# Nanobody variants against an MGMT family protein

The target is an MGMT family protein from Desulfuromonadales, possibly a single domain of it. The binder is a nanobody.

Target sequence: MAEKKTGLLFQCIYTLVKQIPPGYVCSYGCLAQKVGCTARTVGFALSALPARNDVPWQRIVNSRGMISPRADGGRHQLQRDLLEIEGVCFDGTNRIDLIAHGWNFP

Starting binder sequence: QVQLQESGGGLVQAGGSLRLSCAASGNIFNIYFMGWYRQAPGKERELVAGIFDDGRTVYADSVKGRFTISRDNAKNTVYLQMNSLKPEDTAVYYCAVVKTDDSSGREWYQYWGQGTQVTVSS

Computed backbone of the complex, before any changes:
């Protein structure tokens, strides 16, 4: 029962992330509010993605418009590269303008 | 523990074509992403094109329609076909690989080639 409920919650999170188009981002907190869970749960769901997946996990950033620090430097570096190729701009303090690039779910 | 060998760079006139190759060797298990980056003098290195392990591709807007990335899994080689080259494409092109080190995918590593020069004359 608990395993099944977690799977449904994670699938809901992934479904919403898939709706974010290239060039846009959403914070962990804003996504969590839309789903009805916590930002930590969103972070955990994204960390649980297998290497092979179709979820644009790179489009989730923290509330300051920054890529969250991670123990795996390769994933952090790839996230920045993927966002930049999608047209997302980082300023001189490594922040994304969430007014310019923030996604508003319909 | 991954070695990357780029080849195919050179001097070409504007409008011309080049095909870059990058062969991966060593511990090539669990490669998630292979990409071509470029760095022009005085500029930061930028991702130009990439290919995921499931075949999805990404391209910088400046190269869409002109560059094509492809992958030969049997040879662990990624290619960049570069058509309609412009002087602005002049840069050192680097191959990069992002892989995981175990079945859980919890640790991710990035490896780089030494680069190959592409020069496009007007």
């Amino acid at each position: 029962m608990a395993e099944k409920k977690t799977g449904l919650l994670f699938q809901c999170i992934y479904t919403l992330v898939k709706q974010i188009p290239p060039g846009y981002v959403c914070s962990y907190g804003c996504l969590a509010q839309k789903v009805g869970c916590t930002a930590r749960t969103v972070g955990f769901a994204l960390s649980a993605l297998p290497a092979r997946n179709d979820v644009p996990w790179q489009r989730i950033v923290n509330s300051r418009g920054m890529i969250s620090p991670r123990a795996d430097g390769g994933r952090h570096q790839l996230q920045r590269d993927l966002l930049e190729i999608e047209g997302v701009c980082f300023d001189g303090t490594n922040r994304i303008d969430l007014i310019a690039h923030g996604w508003n779910f319909p | 523990q991954v070695q990357l060998q780029e080849s195919g760079g050179g001097l070409v006139q504007a409008g011309g074509s080049l095909r870059l190759s990058c062969a991966a060797s060593g511990n090539i298990f669990n490669i998630y992403f292979m990409g071509w980056y470029r760095q022009a003098p005085g500029k930061e290195r930028e991702l130009v094109a990439g290919i995921f392990d499931d075949g999805r591709t990404v391209y910088a807007d400046s190269v869409k329609g002109r560059f094509t990335i492809s992958r030969d899994n049997a040879k662990n080689t990624v290619y960049l076909q570069m058509n309609s080259l412009k002087p602005e494409d002049t840069a050192v092109y680097y191959c990069a690989v992002v892989k995981t080190d175990d079945s859980s995918g919890r640790e991710w590593y990035q490896y780089w080639g030494q680069g190959t020069q592409v020069t496009v004359s007007s």

Numbering runs sequentially along each chain, without an antibody scheme. The site on the target combines a helical surface (G74, R75, Q77, L78, D81, L82, I85), a second helical stretch (W57 to R59) and loop residues (A51 to V55, R70, D72).

At the start, binder Y32, F33, F52 and V98 cover the target's L78 and L82, while binder L47, V58 and A60 gather around target I85. Binder Y37 hydrogen bonds to target D81, and binder W108 lies against target D72, G74 and R75.

All structures and substitution effects here are inferred from a predictive model, not measured. Substitutions are made in the binder, and each variant is compared with the parent, the best design at that point.

1. I28->T changes a CDR1 residue with no stable target contact, and D54->S a CDR2 residue that grazes target R52 and N53. Upon these substitutions, the complex is predicted to form more readily, and both are carried forward. Binder S54 rests against target R52, while T28 stays out of contact. The smaller serine may fit this loop better, though neither change is tested alone.

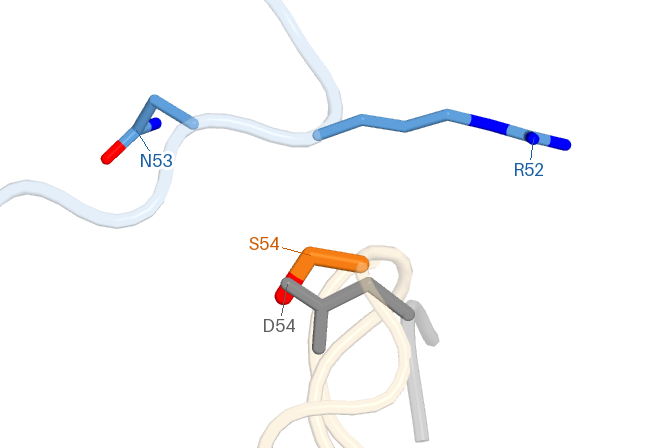
Binder D54->S beside target R52 and N53, with the old side chain gray, the new one orange and target residues blue. Each close-up shows one of several predicted models, with close polar atoms joined by dashes; a bond that most other predictions lack is treated as absent in the text.

2. F29->S replaces a CDR1 ring that has no lasting contact with the target. In this model, it appears to leave the nanobody worse at binding, and the parent is kept. Serine makes no contact either, so the interface offers no explanation. The phenylalanine may support the shape of CDR1 from within.

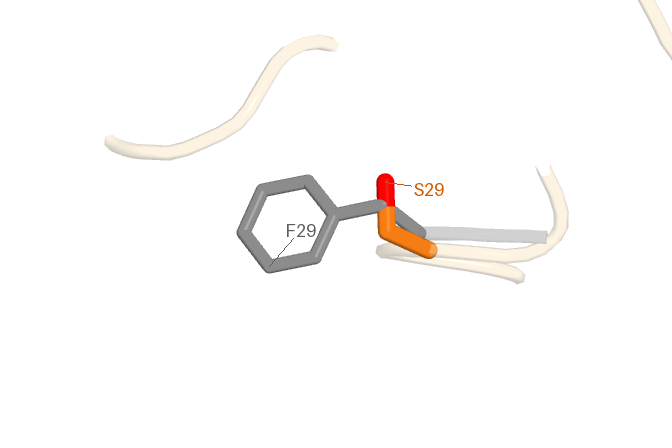
Binder F29->S, with no target residue near enough to draw.

3. Y32->F removes the hydroxyl from a CDR1 residue that hydrogen bonds to target W57 and touches target L78, while F52->A removes the CDR2 ring lying on target L82. For predicted binding, the pair is very harmful and is dropped. The model finds no reliable placement for the binder. A lost hydrogen bond, lost hydrophobic cover or both could be responsible.

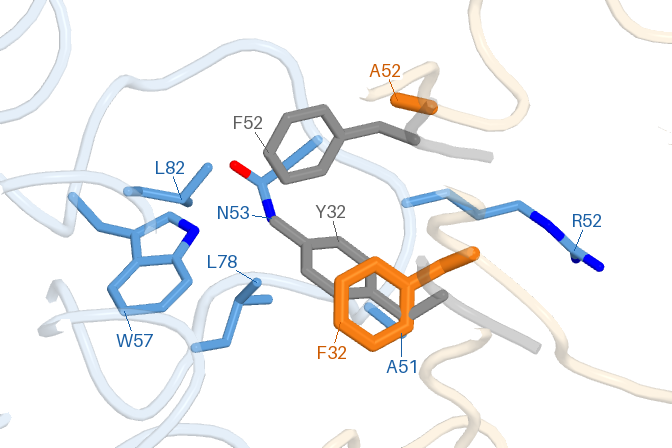
Binder Y32->F and F52->A with target A51, R52, N53, W57, L78 and L82.

4. S54->Q and Y59->E both fall in CDR2, where the serine sits against target R52 and the tyrosine brushes target I85. The computed binding outcome, relative to the parent, is a loss, so neither is retained. Both new residues keep those contacts, and binder Y32 now touches target A51. The contacts do not account for the decline.

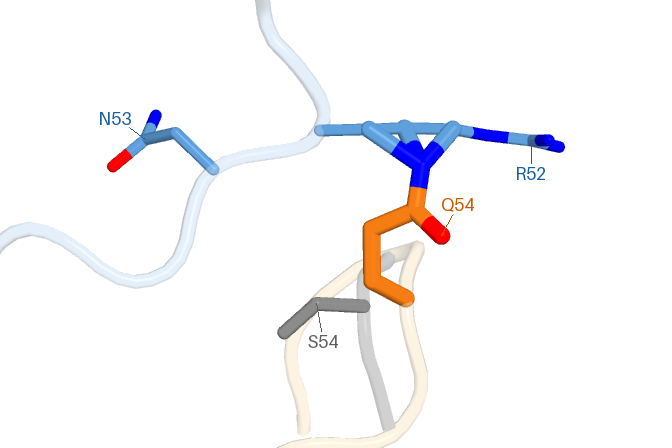
Binder S54->Q near target R52 and N53.

5. F52->L changes the ring on target L82, and V98->A shortens a CDR3 side chain on target L78. Modelled binding strength seems far lower than for the parent, which stands. The predicted complex is too uncertain to assign new contacts. Shrinking both side chains plausibly leaves the two target leucines poorly covered.

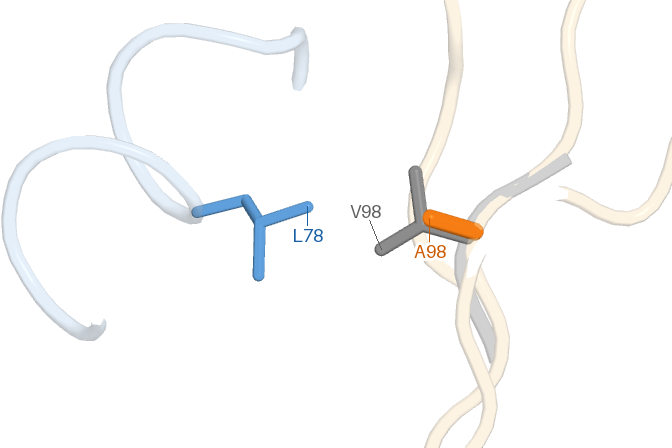
Binder V98->A next to target L78.

6. E107->D shortens a CDR3 acid that only skims target D72. Upon this substitution, the modelled complex forms more readily, and the variant becomes the parent. Binder D107 lies close to target D72, a like-charge pairing that would normally repel and does not explain the gain. The shorter side chain may instead favor a useful loop conformation beside binder W108.

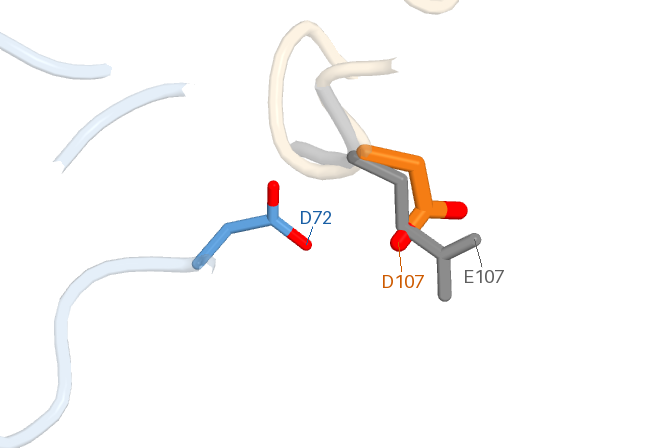
Binder E107->D next to target D72.

7. S54->N alters the residue against target R52, and S103->P a CDR3 position without steady target contact. In this model, the pair appears to leave the nanobody much worse at binding, and it is discarded. Binder N54 only grazes target R52 and N53, and P103 makes no contact. Binder D53 loses a hydrogen bond to the target R52 backbone, and binder W108 leaves target W57 and L78, although binder Y32 gains target A51. Either substitution might have shifted the loops.

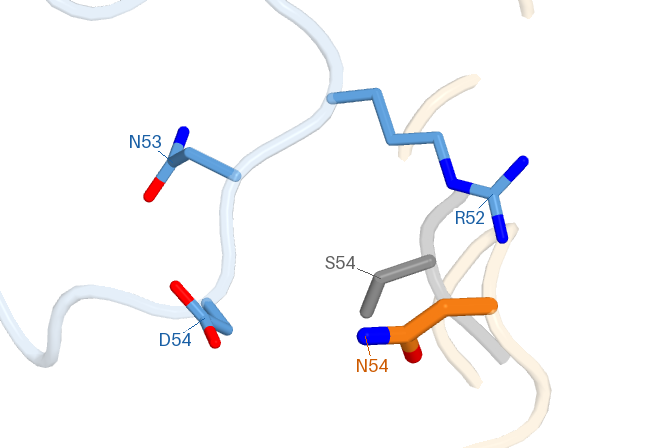
Binder S54->N with target R52, N53 and D54.

8. F29->S is tried again, now on the parent carrying D107, where the ring still has no regular target contact. For predicted binding, it is very harmful, and F29 stays. The serine remains out of contact, but binder D53 loses its bond to the target R52 backbone as binder Y32 meets target A51. These remote changes suggest that F29 helps position the binding loops.

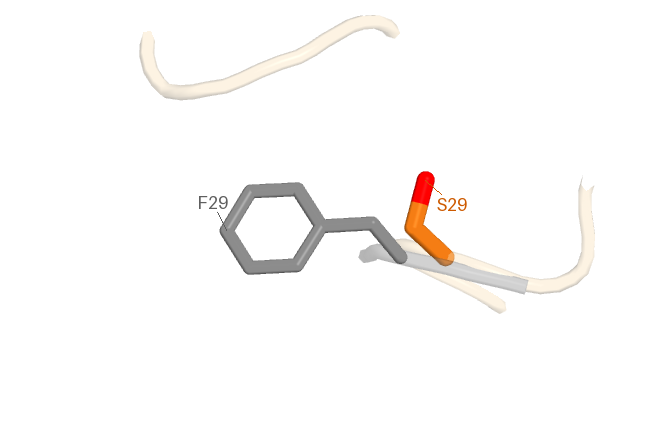
Binder F29->S, with no target residue within drawing range.

9. F52->L, on its own, replaces the aromatic ring on target L82 with a branched aliphatic group. The predicted binding outcome against the parent is a large loss, so F52 is kept. No dependable binding geometry emerges. Hydrophobicity alone seems insufficient here, and the contact probably needs the size or flat face of the ring.

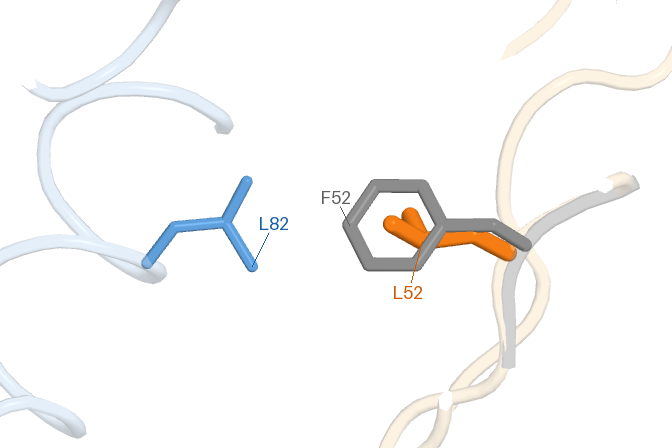
Binder F52->L beside target L82.

10. S54->T adds a methyl group to the serine against target R52. Computed binding strength seems about level with the parent, which remains in place. Threonine makes the same contact. The position appears to have room for a slightly larger side chain that keeps the short reach and hydroxyl of serine.

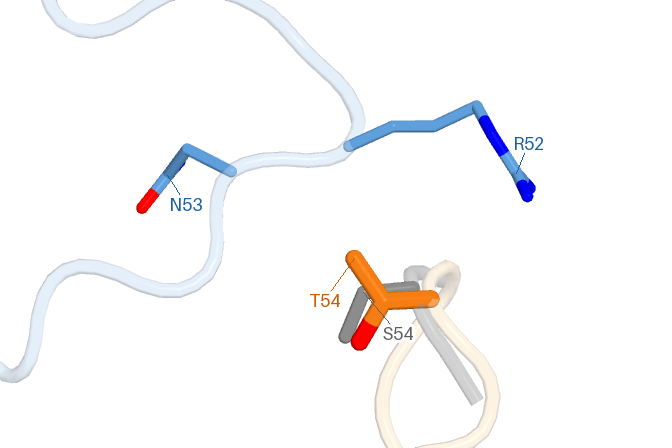
Binder S54->T near target R52 and N53.

11. F33->V shrinks a CDR1 residue spanning target L78 and L82, and S54->A strips the hydroxyl from the residue on target R52. Upon these substitutions, the complex is predicted to form far less readily, and neither is adopted. The binder's position becomes uncertain. Valine may be too short to bridge the leucines, but the alanine could also contribute.

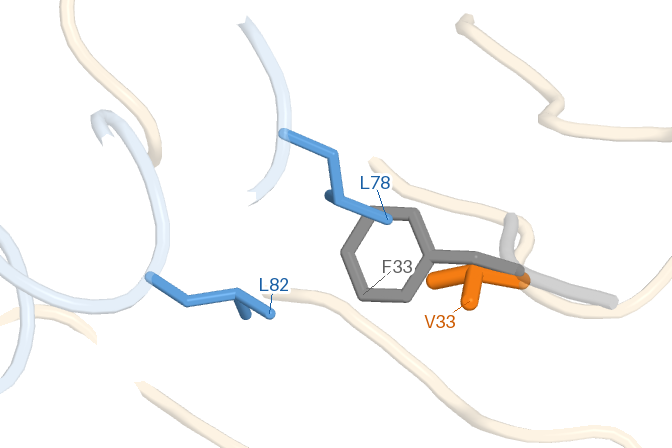
Binder F33->V with target L78 and L82, the variant overlaid on the parent's pose.

12. Y59->N replaces the tyrosine that lightly touches target I85, and S104->P changes a CDR3 serine with no persistent contact. In this model, the pair appears to leave the nanobody worse at binding, so the parent stands. Binder N59 still brushes target I85, and P104 remains out of contact. With contacts unchanged the cause is unclear, though proline could restrict the loop unfavorably.

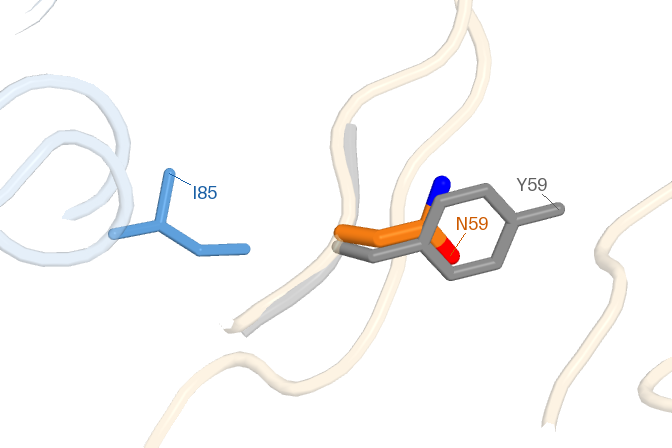
Binder Y59->N beside target I85.

13. D53->E lengthens a CDR2 acid that rests on target R52 and hydrogen bonds to its backbone. For modelled binding, this is very harmful, and D53 is retained. The glutamate loses the bond and scarcely reaches target R52, while binder Y32 picks up target A51. Since the charge is unchanged, side-chain length and geometry probably matter here.

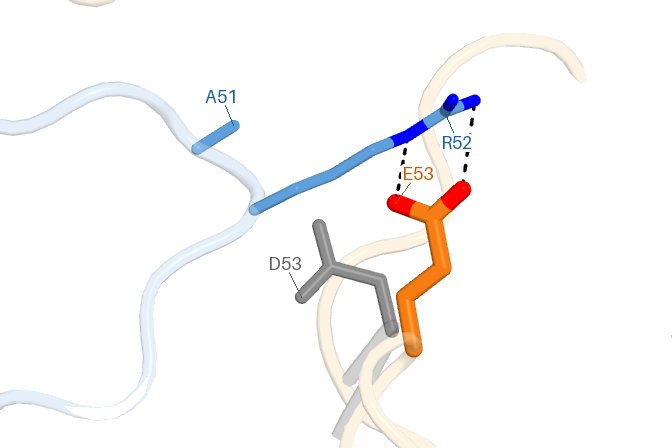
Binder D53->E with target A51 and R52.

14. D53->S puts a small neutral residue in place of the same aspartate on target R52. The computed binding outcome, compared with the parent, is a large loss, and the variant is set aside. The serine bonds to the backbone of target A51 instead. Binder S54 loses target R52, and binder W108 loses target L78 but gains a backbone bond with target G74. Binder Y32 adds packing against target A51 and W57. The new contacts apparently cannot replace the arrangement that aspartate supports.

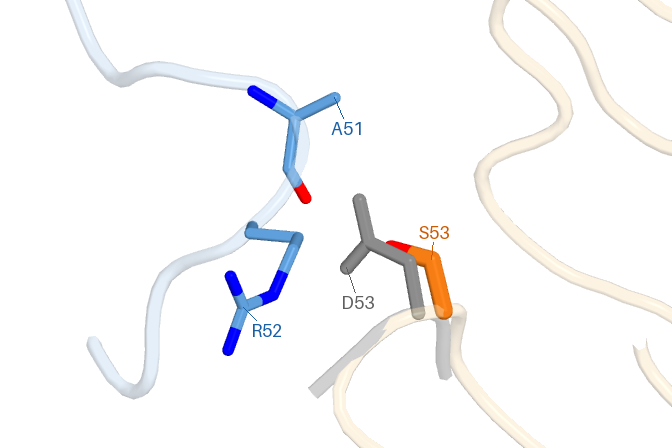
Binder D53->S with target A51 and R52.

15. S54->N is now made alone, at the serine lying against target R52. Predicted binding strength seems far lower than for the parent, which keeps S54. Asparagine still contacts target R52, binder Y32 gains target A51, and binder Q110 settles on target Q77. However, binder D53 loses its bond to the target backbone, as in variant 7. The bulkier amide may displace its neighbor, and the loss does not require a proline at binder position 103.

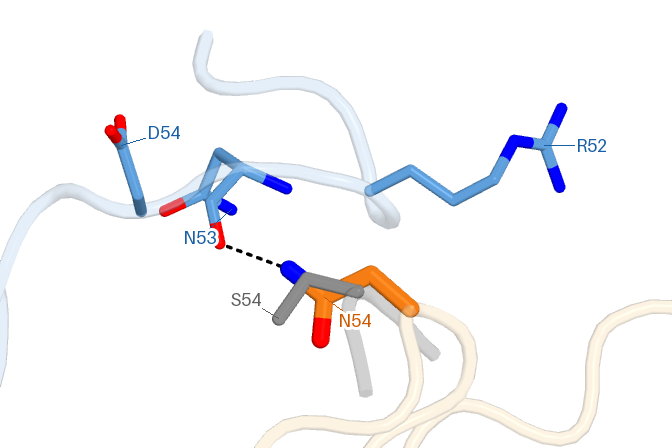
Binder S54->N beside target R52, N53 and D54.

16. Y32->L replaces the tyrosine that bonds to target W57 and touches target L78, and F52->E replaces the ring on target L82. Upon these substitutions, the complex is expected to form far less readily, and both are dropped. The model gives no trustworthy arrangement. Burying a charge against leucine is probably costly, and binder L32 has no hydrogen-bonding side chain, but the effects cannot be separated.

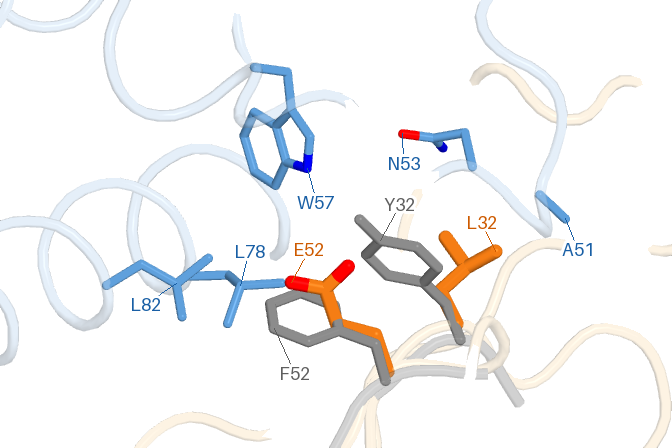
Binder Y32->L and F52->E with target A51, N53, W57, L78 and L82.

17. F52->Q puts an amide where the ring meets target L82, and Y59->I changes the residue skimming target I85. In this model, the pair appears to leave the nanobody much worse at binding, and the parent is kept. New contacts cannot be reliably assigned. The result fits a need for the ring at binder position 52, although the isoleucine's share is unknown.

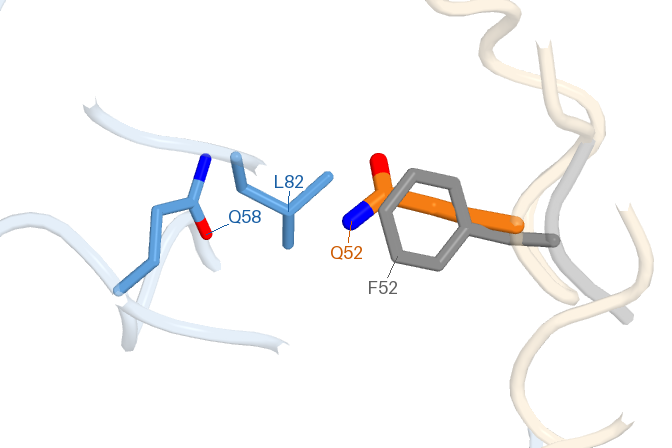
Binder F52->Q near target Q58 and L82.

18. S104->T and Q110->Y both lie in CDR3, where the serine has no stable contact and the glutamine just reaches target Q77. For predicted binding, the pair is beneficial, and both enter the parent. Binder Y110 lies against target G74, Q77 and L78, and hydrogen bonds to target D81 and the target L78 backbone. Binder T104 makes no contact, and binder R106 comes near the like-charged target R70. Tyrosine's ring and hydroxyl plausibly suit this partly polar helix, though its effect is not isolated.

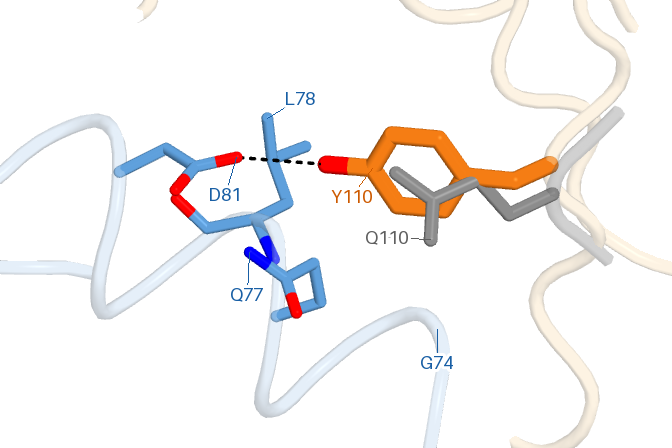
Binder Q110->Y with target G74, Q77, L78 and D81.

19. F29->S, at the noncontacting CDR1 position, is combined with Y110->R, at the tyrosine touching target G74, Q77, L78 and D81. The predicted binding outcome against the parent is a loss, and neither is kept. Binder S29 makes no contact. The arginine touches and hydrogen bonds to target Q77 and forms a salt bridge with target D81. Binder W108 leaves target L78, while binder R56 and R106 move away from target R59 and R70. Because F29->S is unfavorable alone, the loss cannot be pinned on arginine.

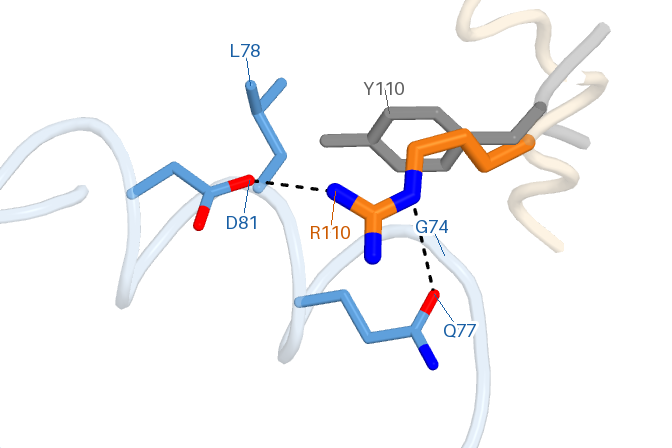
Binder Y110->R with target G74, Q77, L78 and D81.

The best design overall is variant 18, carrying I28->T, D54->S, S104->T, E107->D and Q110->Y. It is predicted to bind far better than the starting design, with a confidently modelled interface.

Final binder sequence: QVQLQESGGGLVQAGGSLRLSCAASGNTFNIYFMGWYRQAPGKERELVAGIFDSGRTVYADSVKGRFTISRDNAKNTVYLQMNSLKPEDTAVYYCAVVKTDDSTGRDWYYYWGQGTQVTVSS

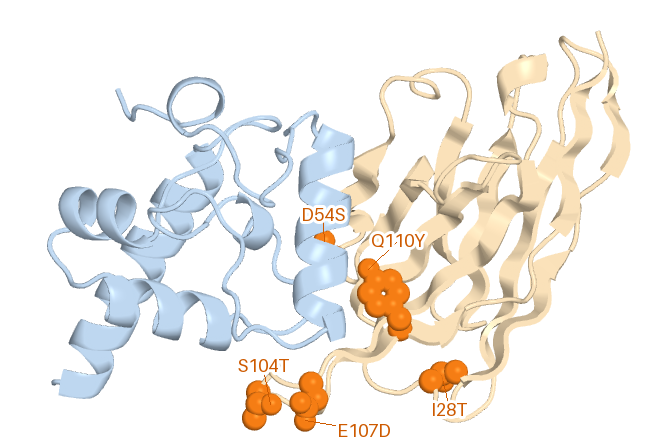
The whole final complex, with the target pale blue, the binder pale orange and side chains that differ from the start as orange spheres.

The predictions favor aromatic cover over target L78 and L82. The evidence is clearest for binder F52, where even leucine is a poor replacement. Binder Y32, F33 and V98 also look worth preserving, although they are changed only in pairs. Binder Y37, L47, V58 and A60 around target D81 and I85, together with binder W108, supply further contacts but are untested.

At the target R52 loop, the model prefers aspartate at binder position 53 and a small hydroxyl residue, serine or threonine, at 54. In CDR3 it prefers aspartate to glutamate at 107, and favors tyrosine at 110, introduced alongside T104, where it both packs and hydrogen bonds against the target helix.

The predictions argue against smaller or polar residues at binder position 52, glutamate or serine at 53, and asparagine at 54. Both variants with a CDR3 proline fare worse, though neither isolates it. Binder F29 is best left in place, since a residue that makes no steady target contact may still support the loops that do.